The target was a chemoreceptor zinc-binding domain-containing protein from the Bacteroidota/Chlorobiota group, possibly a single domain of it: MVTKEAIDAALSAHAQWKKRLQDAATNGQSDFEVEIVKKDNECQFGKWLSSLSQEEKNSEDYQKIKTVHAEFHTIAGEILKLAISGQKTDAMKMLEFGGQYGVSTGKLVLALNSWKSKL

The starting design was a 73-residue minibinder: NASDREIRRGARFAIAIIRTALELALSGSISDETAIDYAEFYYGSFRRYYGENRYARSVRREARRAIREIRRR

Modelled complex:
């Protein structure tokens, strides 16, 4: 069931990723695995999305969130890969606002807030 | 060379991120430190990418407001 509380949990959970990725780039290592981070269905929010009914999955809001959430995880995984492979400058550039991470975060935040406003 | 429309859209993104981080911190869903980091980072990142302009001043205002709100409590 789609609730404001589930949306807030998603916002909170994904707010942690900037620091995690920044730390990974700074340290050149991370406890997070690239192949898991890049998947949109390994996080708790992704599992929750998969658990929704087909009727809920037919909504425009669900479809938008599915798309921007998957994009976010793809970009986060790419940054993590750069970070742990010693490509710190490239990872940091992606984390900047004009980089892919800032834009994907903005899209995700706007889409989640839009969905929440309709509940 | 970003257009005015593109810079304005970017400011909308940055402000939304900053306001959301503030709301999450005020509700206890993320730490104050995380929210302050978001406010400082997304203002700084916006200014580095788009330069100083009226949109950067708007993002700065929102970042400063968010930090003040967190520190007031």
């Amino acid at each position: 069931m789609v609730t404001k509380e589930a949306i807030d949990a998603a916002l909170s959970a994904h707010a942690q990723w900037k620091k995690r990725l920044q730390d990974a780039a700074t340290n050149g290592q991370s406890d997070f695995e690239v192949e898991i981070v890049k998947k949109d269905n390994e996080c708790q929010f992704g599992k929750w999305l998969s658990s929704l009914s087909q009727e809920e999955k037919n909504s425009e809001d669900y479809q938008k969130i599915k798309t921007v959430h998957a994009e976010f995880h793809t970009i986060a995984g790419e940054i993590l890969k750069l970070a742990i492979s010693g490509q710190k400058t490239d990872a940091m550039k992606m984390l900047e606002f004009g980089g892919q991470y800032g834009v994907s975060t903005g899209k995700l935040v706007l889409a989640l807030n839009s969905w929440k406003s309709k509940l | 060379n970003a257009s005015d429309r593109e810079i304005r859209r970017g400011a909308r993104f940055a402000i939304a991120i900053i306001r959301t981080a503030l709301e999450l911190a005020l509700s206890g869903s993320i730490s104050d430190e995380t929210a302050i980091d978001y406010a400082e980072f997304y203002y700084g990142s916006f200014r580095r990418y788009y330069g100083e302009n009226r949109y950067a001043r708007s993002v700065r205002r929102e970042a400063r407001r968010a930090i003040r709100e967190i520190r007031r409590r």

The site was mostly helical. Binder helix 1 lay against target Gly106 and Leu110 and reached Leu11 and Asn113. Binder helix 2 met target Ala15, Lys18 and the loop from Glu96 to Gly98. All structures and outcomes described here were computed, and none was measured. Each round applied its swaps to the best design so far, called the reference.

## Round 1: Arg12, Ala16, Ile17 and Arg48

The binder received glutamate in place of Arg12, valine in place of both Ala16 and Ile17, and leucine in place of Arg48. Arg12 and Ala16 had touched target Leu110, Ile17 had met target Thr105 and Gly106, and Arg48 had paired with target Glu96. The variant was predicted to bind far worse. It had no reliable placement, and no single swap could be blamed.

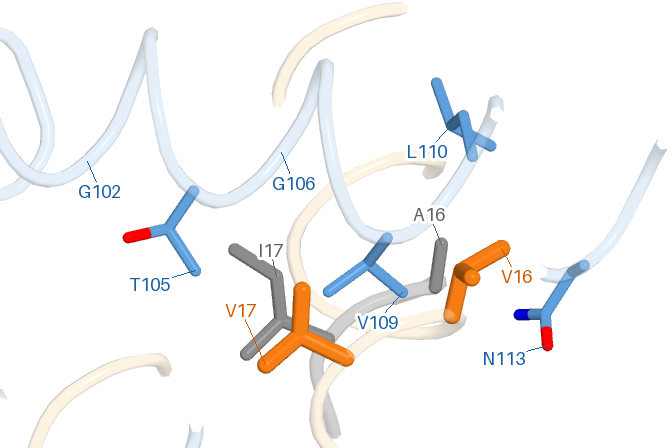
Valines in place of Ala16 and Ile17 near target Gly106 and Leu110, with old side chains gray, new ones orange and target residues blue. Each close-up shows one of several predicted models, with close polar atoms joined by dashes; the text follows the consensus of the predictions, so the two can differ.

## Round 2: Tyr38

Valine went in place of binder Tyr38, which had touched target Ala15 and Lys18 and hydrogen-bonded to the Ala15 backbone. This design underperformed in silico. Valine made no lasting contact, probably because it was too short to reach.

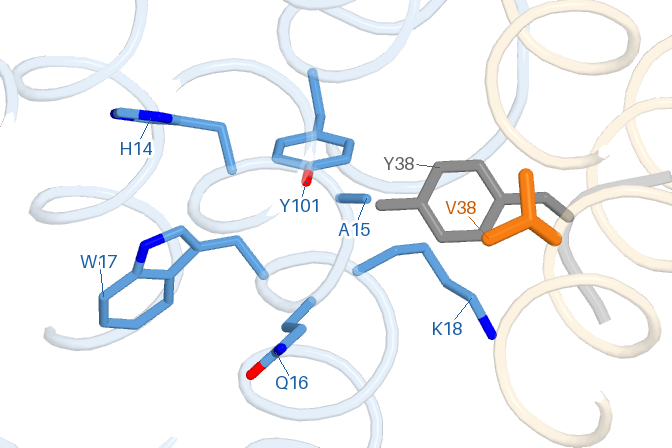
Valine in place of Tyr38, near target Ala15 and Lys18.

## Round 3: Phe41

The swap was leucine in place of binder Phe41, whose ring had rested against target Lys18 and Leu95. A weaker binder was expected. Leucine kept only Lys18, the binder shifted, and its Thr20 lost a hydrogen bond to target Asn113. The broader ring may have been needed to span this patch.

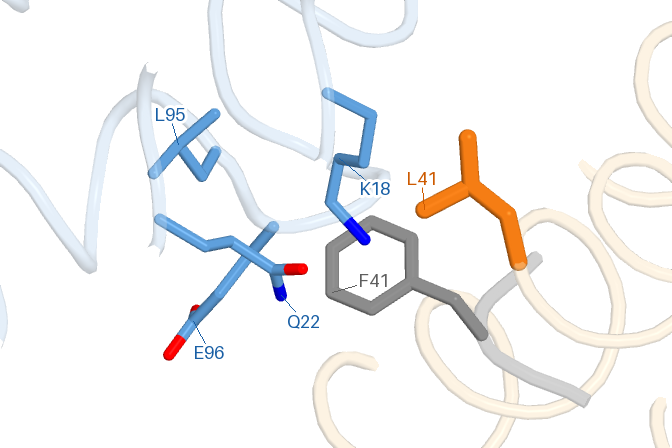
Leucine in place of Phe41, near target Lys18 and Leu95.

## Round 4: Ile17

Aspartate was put in place of binder Ile17, which had covered target Thr105 and Gly106. Predicted binding was far worse, and no dependable arrangement emerged. Burying a carboxylate against the target helix would likely strip its water without offering a compensating charge.

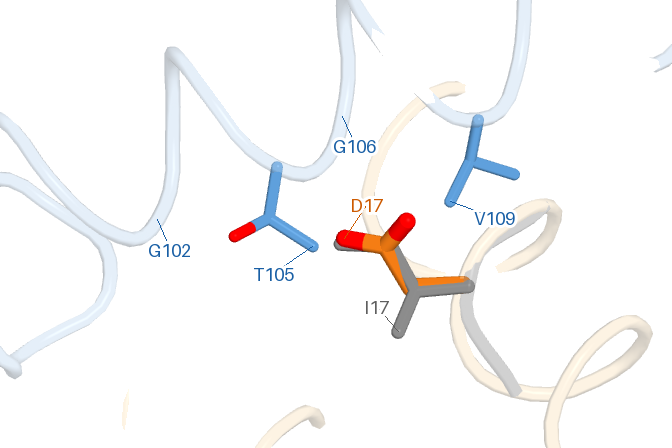
Aspartate in place of Ile17, overlaid on the reference pose near target Thr105 and Gly106.

## Round 5: Gly44

Binder helix 2 took leucine in place of Gly44, which had made no steady contact with the target. The variant outperformed the start by a wide margin in silico and became the reference.

Leu44 had no steady contact either, but the binder moved. Its Ile17 traded target Thr105 for Leu110, and its Thr20 packed against target Leu110 and Asn113 instead of Leu11 and Val109. Leucine favors a helix much more than glycine does, so a firmer helix 2 was one plausible cause.

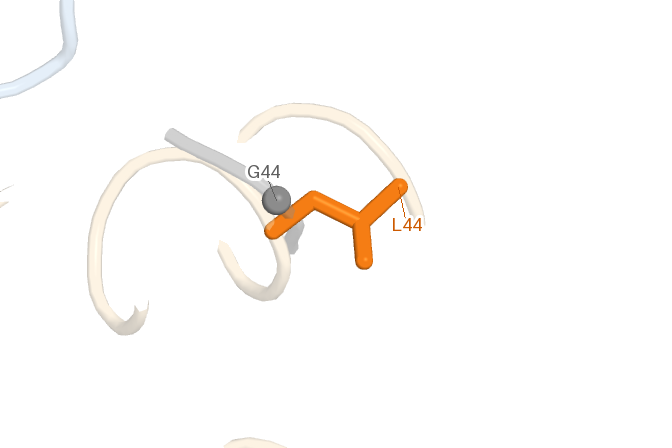
Leucine in place of Gly44, with no target residue near enough to draw.

## Round 6: Ile17, Ile30, Ser45 and Tyr49

This round combined leucine in place of Ile17, valine in place of Ile30, arginine in place of Ser45 and glutamate in place of Tyr49. On the target, Ile17 had touched Gly106 and Leu110, and the others Leu11, Phe97 and Gly98, respectively. The set was predicted to destabilize the complex greatly. With no trustworthy pose, the individual effects could not be separated.

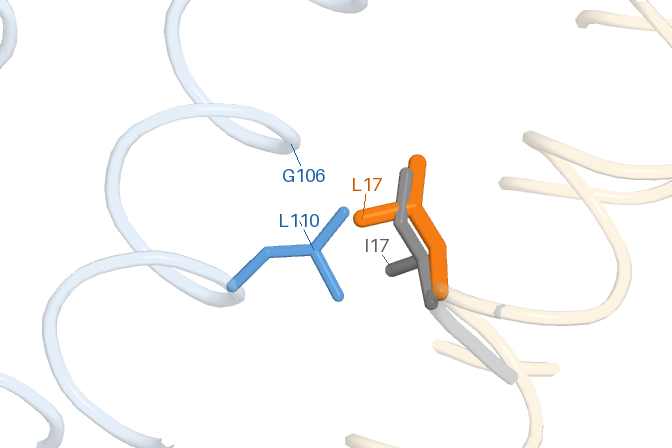
Leucine in place of Ile17, overlaid on the reference pose near target Gly106 and Leu110.

## Round 7: Ala16

Leucine went in place of binder Ala16, whose methyl group had sat against target Leu110. The result was expected to be a much weaker binder. It could not be placed with confidence, which suggested too little room between the helices for a larger side chain.

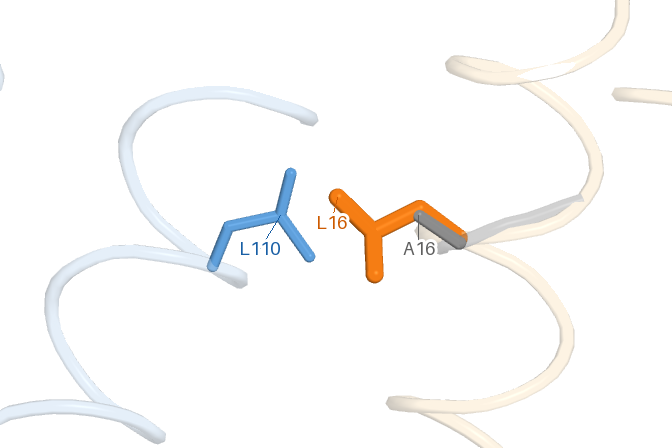
Leucine in place of Ala16, overlaid on the reference pose beside target Leu110.

## Round 8: Phe13

Tyrosine was tried in place of binder Phe13, which had nestled among target Phe97, Val103, Gly106 and Leu110. It underperformed heavily in silico. The ring kept those partners and added target Lys107, but binder Ile17 and Thr20 slid off target Leu110. Accommodating the hydroxyl may have displaced helix 1.

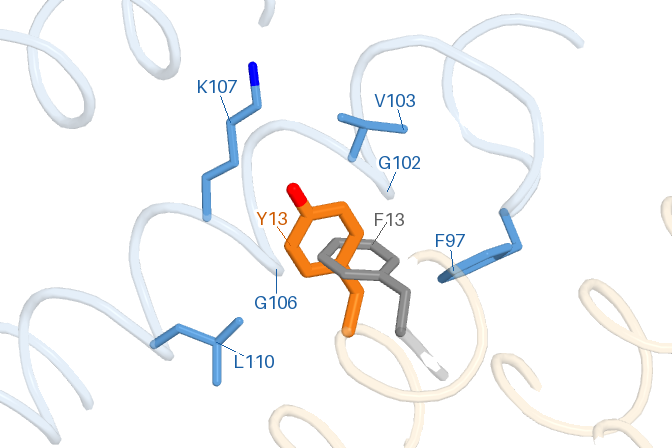
Tyrosine in place of Phe13, among target Phe97, Val103, Lys107 and Leu110.

## Round 9: Tyr49

The binder took phenylalanine in place of Tyr49, a neighbor of target Gly98. It was predicted to bind far worse. The ring still met Gly98, but the pose changed, and binder Ile17 and Thr20 left target Leu110. No hydrogen bond to the target explained why the hydroxyl mattered.

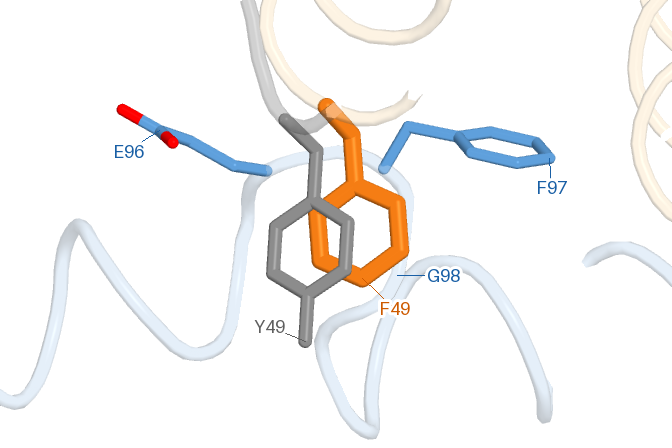
Phenylalanine in place of Tyr49, beside target Phe97 and Gly98.

## Round 10: Ile30

Glycine went in place of Ile30, a binder loop residue that had leaned on target Leu11. The swap was predicted to destabilize the complex. Glycine only grazed target Ser12, and binder Ile17 and Thr20 lost target Leu110. The loop had probably given up a hydrophobic anchor while gaining flexibility.

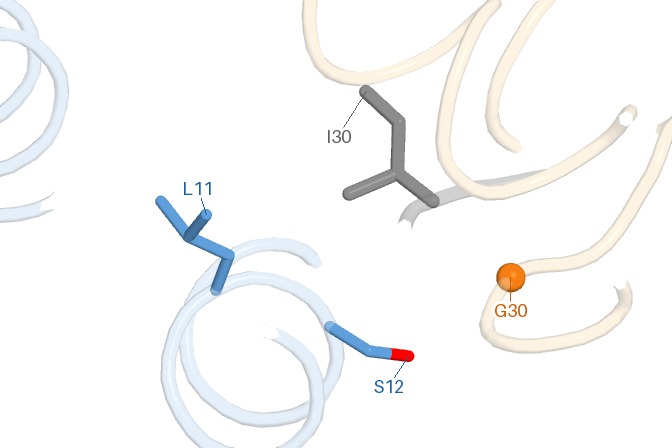
Glycine in place of Ile30, near target Leu11 and Ser12.

## Round 11: Glu23

The swap was aspartate in place of binder Glu23, which had brushed target Asn113. A far weaker binder was expected. Aspartate made no steady contact. So small a loss hardly explained the outcome, though aspartate's poor fit in helices may have contributed.

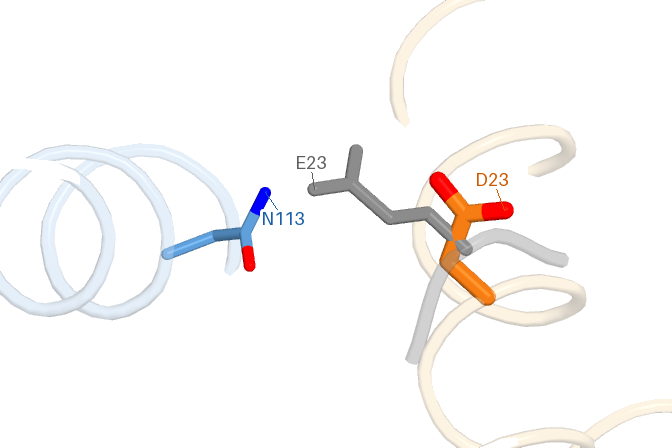
Aspartate in place of Glu23, near target Asn113.

## Round 12: Ile17

Valine was put in place of binder Ile17, which had lain against target Gly106 and Leu110. The variant was predicted to bind better, so Val17 joined Leu44 in the reference. Valine held the same partners with one carbon fewer, perhaps fitting the close approach of the helices more easily. Its presence in round 1 showed how a group of swaps can hide one that is useful in another setting.

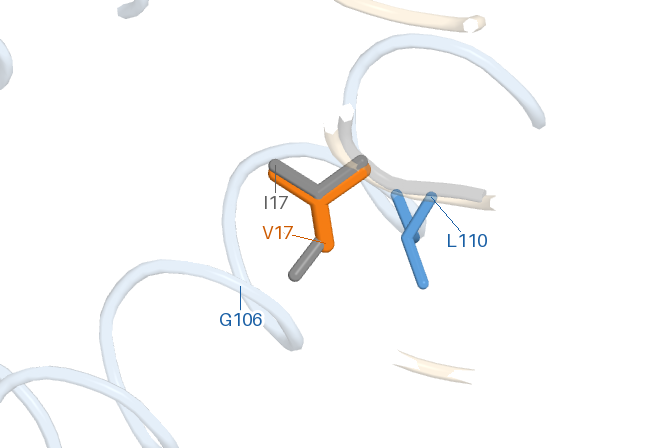
Valine in place of Ile17, against target Gly106 and Leu110.

## Round 13: Arg72

Binder helix 3 received alanine in place of Arg72, which had no lasting target contact. Predicted binding was about the same, and the swap was not kept. Alanine also lacked a partner, consistent with a position outside the interface.

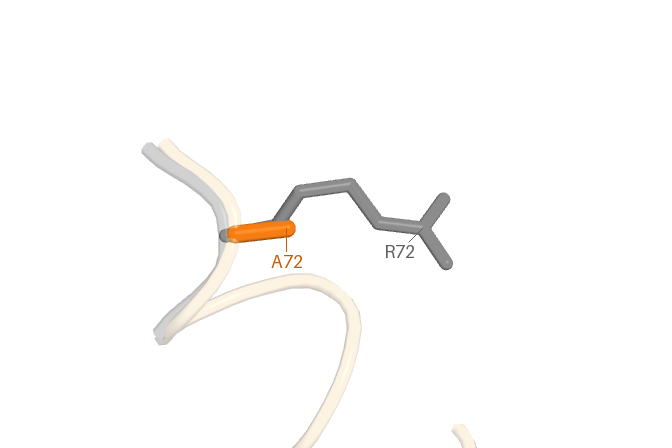
Alanine in place of Arg72, with no target residue close enough to show.

## Round 14: Ala14, Glu23, Ser27 and Ile70

The binder took histidine in place of Ala14, lysine in place of Glu23, glutamate in place of Ser27 and leucine in place of Ile70. Ala14 had touched target Phe97, Glu23 and Ser27 had skimmed target Asn113 and Lys116, respectively, and Ile70 had no steady partner. Together the swaps were predicted to stabilize the complex, and all were carried forward.

Lys23 hydrogen-bonded to target Asn113, and Glu27 formed a salt bridge with target Lys116, while His14 and Leu70 made no steady contact. Binder Phe13 gained target Lys107, and binder Phe41 gained target Glu96 and Phe97. The new polar pairs offered a likely explanation, but none of these swaps was tested alone.

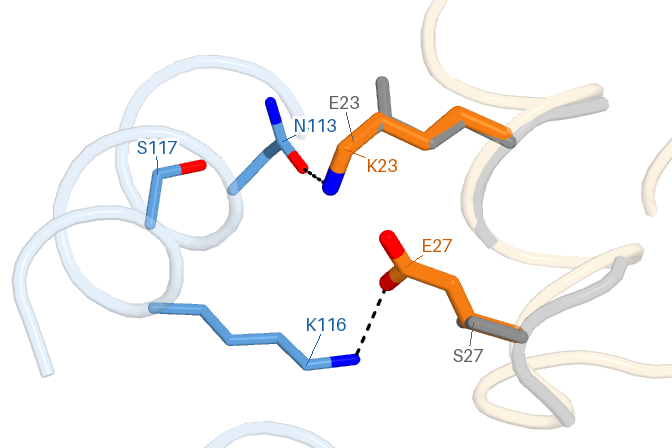
Lysine in place of Glu23 and glutamate in place of Ser27, near target Asn113 and Lys116.

## Round 15: Phe13, Leu24, Ile30 and Tyr38

The swaps were tyrosine in place of Phe13, alanine in place of Leu24, tryptophan in place of Ile30 and asparagine in place of Tyr38. Phe13 had touched target Gly106, Lys107 and Leu110, while Leu24 and Ile30 had shared target Leu11. Tyr38 had by then settled against target Thr105 and Val109. The variant greatly underperformed in silico.

Tyr13 added target Val103, Trp30 spread over target Leu11, Ser12 and Ala15, and Asn38 hydrogen-bonded to the Ala15 backbone. However, Ala24 lost contact, and binder Val17 and Thr20 left target Leu110. The gains apparently could not offset the lost packing.

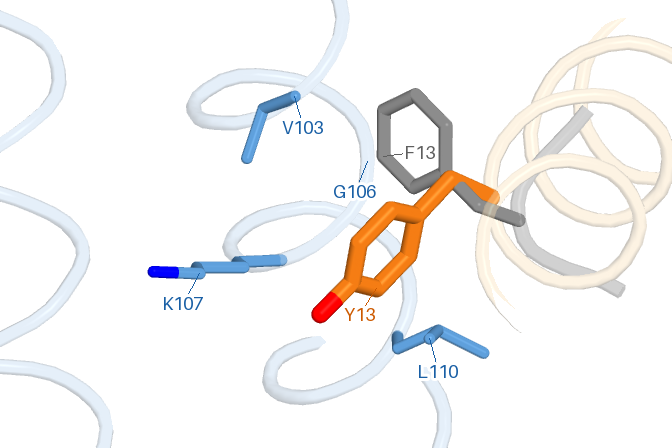
Tyrosine in place of Phe13 near target Val103 and Leu110, with the old binder overlaid on the new pose.

## Round 16: Ile7

Lysine went in place of binder Ile7, which had not steadily engaged the target. The variant roughly matched the reference in silico and was not retained. Lysine found no partner either, which probably explained why the added charge mattered little.

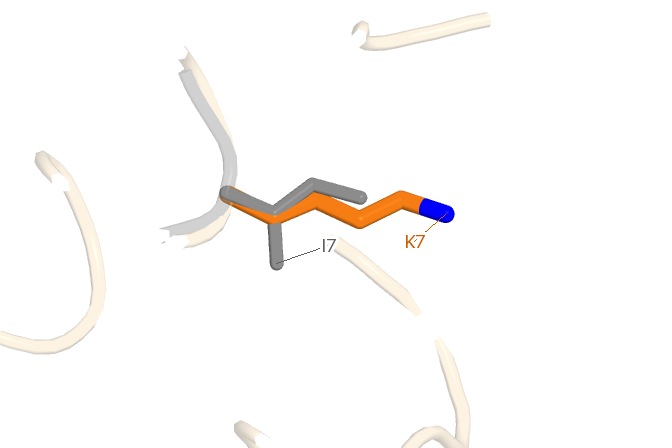
Lysine in place of Ile7, with no target residue within drawing range.

## Round 17: Phe13

Leucine was tried in place of binder Phe13, which had covered target Gly106, Lys107 and Leu110. The design was expected to be a far weaker binder. Leucine lost Lys107, and the binder shifted, taking its Val17 and Thr20 off target Leu110 and bringing its Lys23 near the like charge of target Lys116. With tyrosine also disfavored, this position seemed to need a plain aromatic ring.

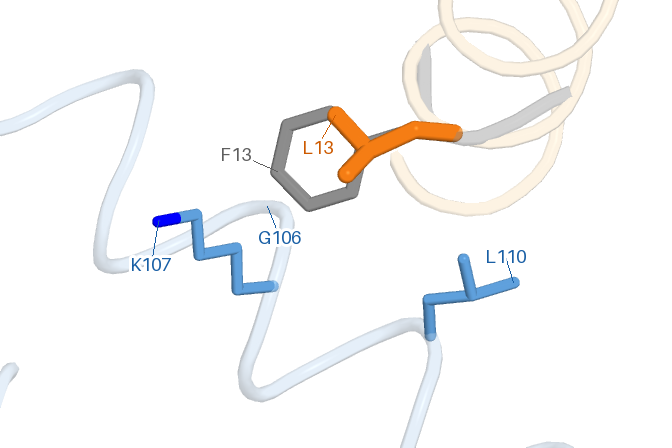
Leucine in place of Phe13 near target Gly106, Lys107 and Leu110, with the old binder overlaid on the new pose.

## Round 18: Tyr38

The binder received alanine in place of Tyr38, which had pressed against target Thr105 and Val109. The swap was predicted to destabilize the complex severely, and no credible pose remained. As with valine earlier, a short side chain probably could not fill the ring's space.

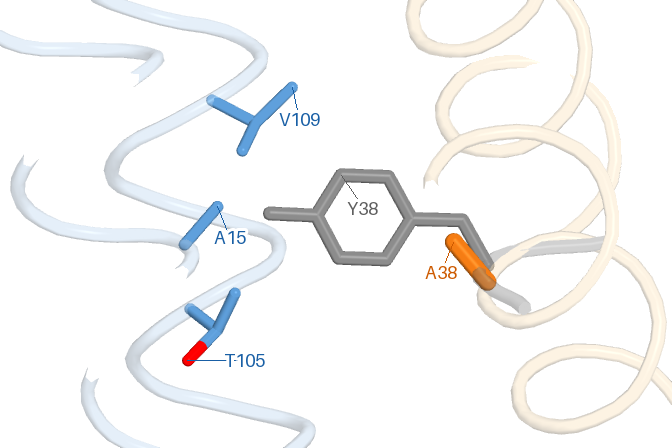
Alanine in place of Tyr38, overlaid on the reference pose near target Ala15, Thr105 and Val109.

## Round 19: Phe13, Lys23, Ser29 and Phe41

This round put isoleucine in place of Phe13, tyrosine in place of Lys23, asparagine in place of Ser29 and leucine in place of Phe41. Phe13 had met target Gly106, Lys107 and Leu110, and Phe41 had met target Lys18, Glu96, Phe97 and Gly102. Lys23 had hydrogen-bonded to target Asn113, and Ser29 to target Asp8 and Lys116. The variant was predicted to bind far worse and had no reliable placement. Losing both rings was a plausible cause, though the swaps could not be judged separately.

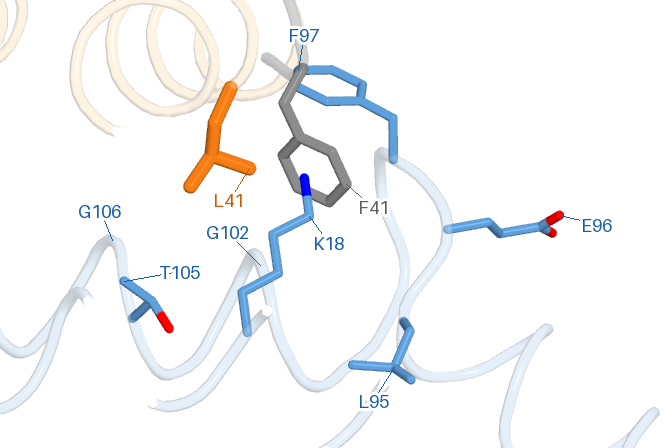
Leucine in place of Phe41, near target Lys18, Glu96, Phe97 and Gly102.

## What the predictions favored

The best design came from round 14 and was predicted to bind far better than the start. It carried His14, Val17, Lys23, Glu27, Leu44 and Leu70: NASDREIRRGARFHIAVIRTALKLALEGSISDETAIDYAEFYYLSFRRYYGENRYARSVRREARRAIRELRRR

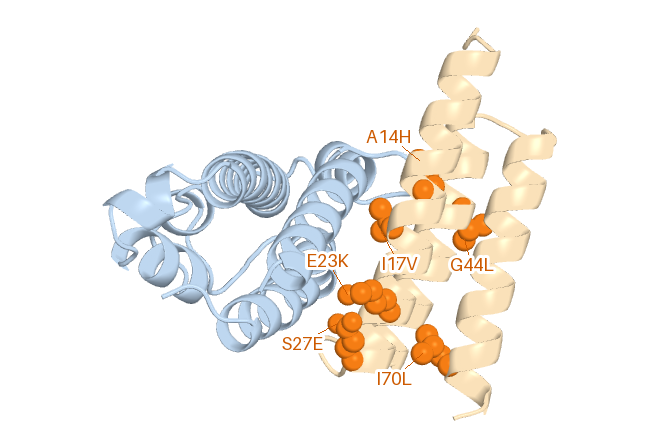
The final complex, with the target pale blue, the binder pale orange and side chains that differ from the start as orange spheres.

The predictions favored close nonpolar packing over target Gly106 and Leu110. On the binder, that meant phenylalanine at 13, a small alanine at 16 and a compact valine at 17, with Thr20 alongside. Binder Leu24 and Ile30 supplied hydrophobic cover for target Leu11.

On binder helix 2, large rings were preferred: Tyr38 against target Thr105 and Val109, and Phe41 between target Lys18 and Phe97. Leucine was strongly favored over glycine at 44 and ended up against target Phe97. Tyrosine was favored over phenylalanine at 49, for reasons the contacts left unclear.

Around this core, the best design matched polar partners: binder Lys23 with target Asn113, binder Glu27 with target Lys116, binder Ser29 with target Asp8 and Lys116, and binder Arg48 with target Glu96. The predictions argued against bulk at binder position 16, aspartate at 17 or 23, glycine at 30, smaller side chains at 38 or 41, and even conservative replacements of Phe13.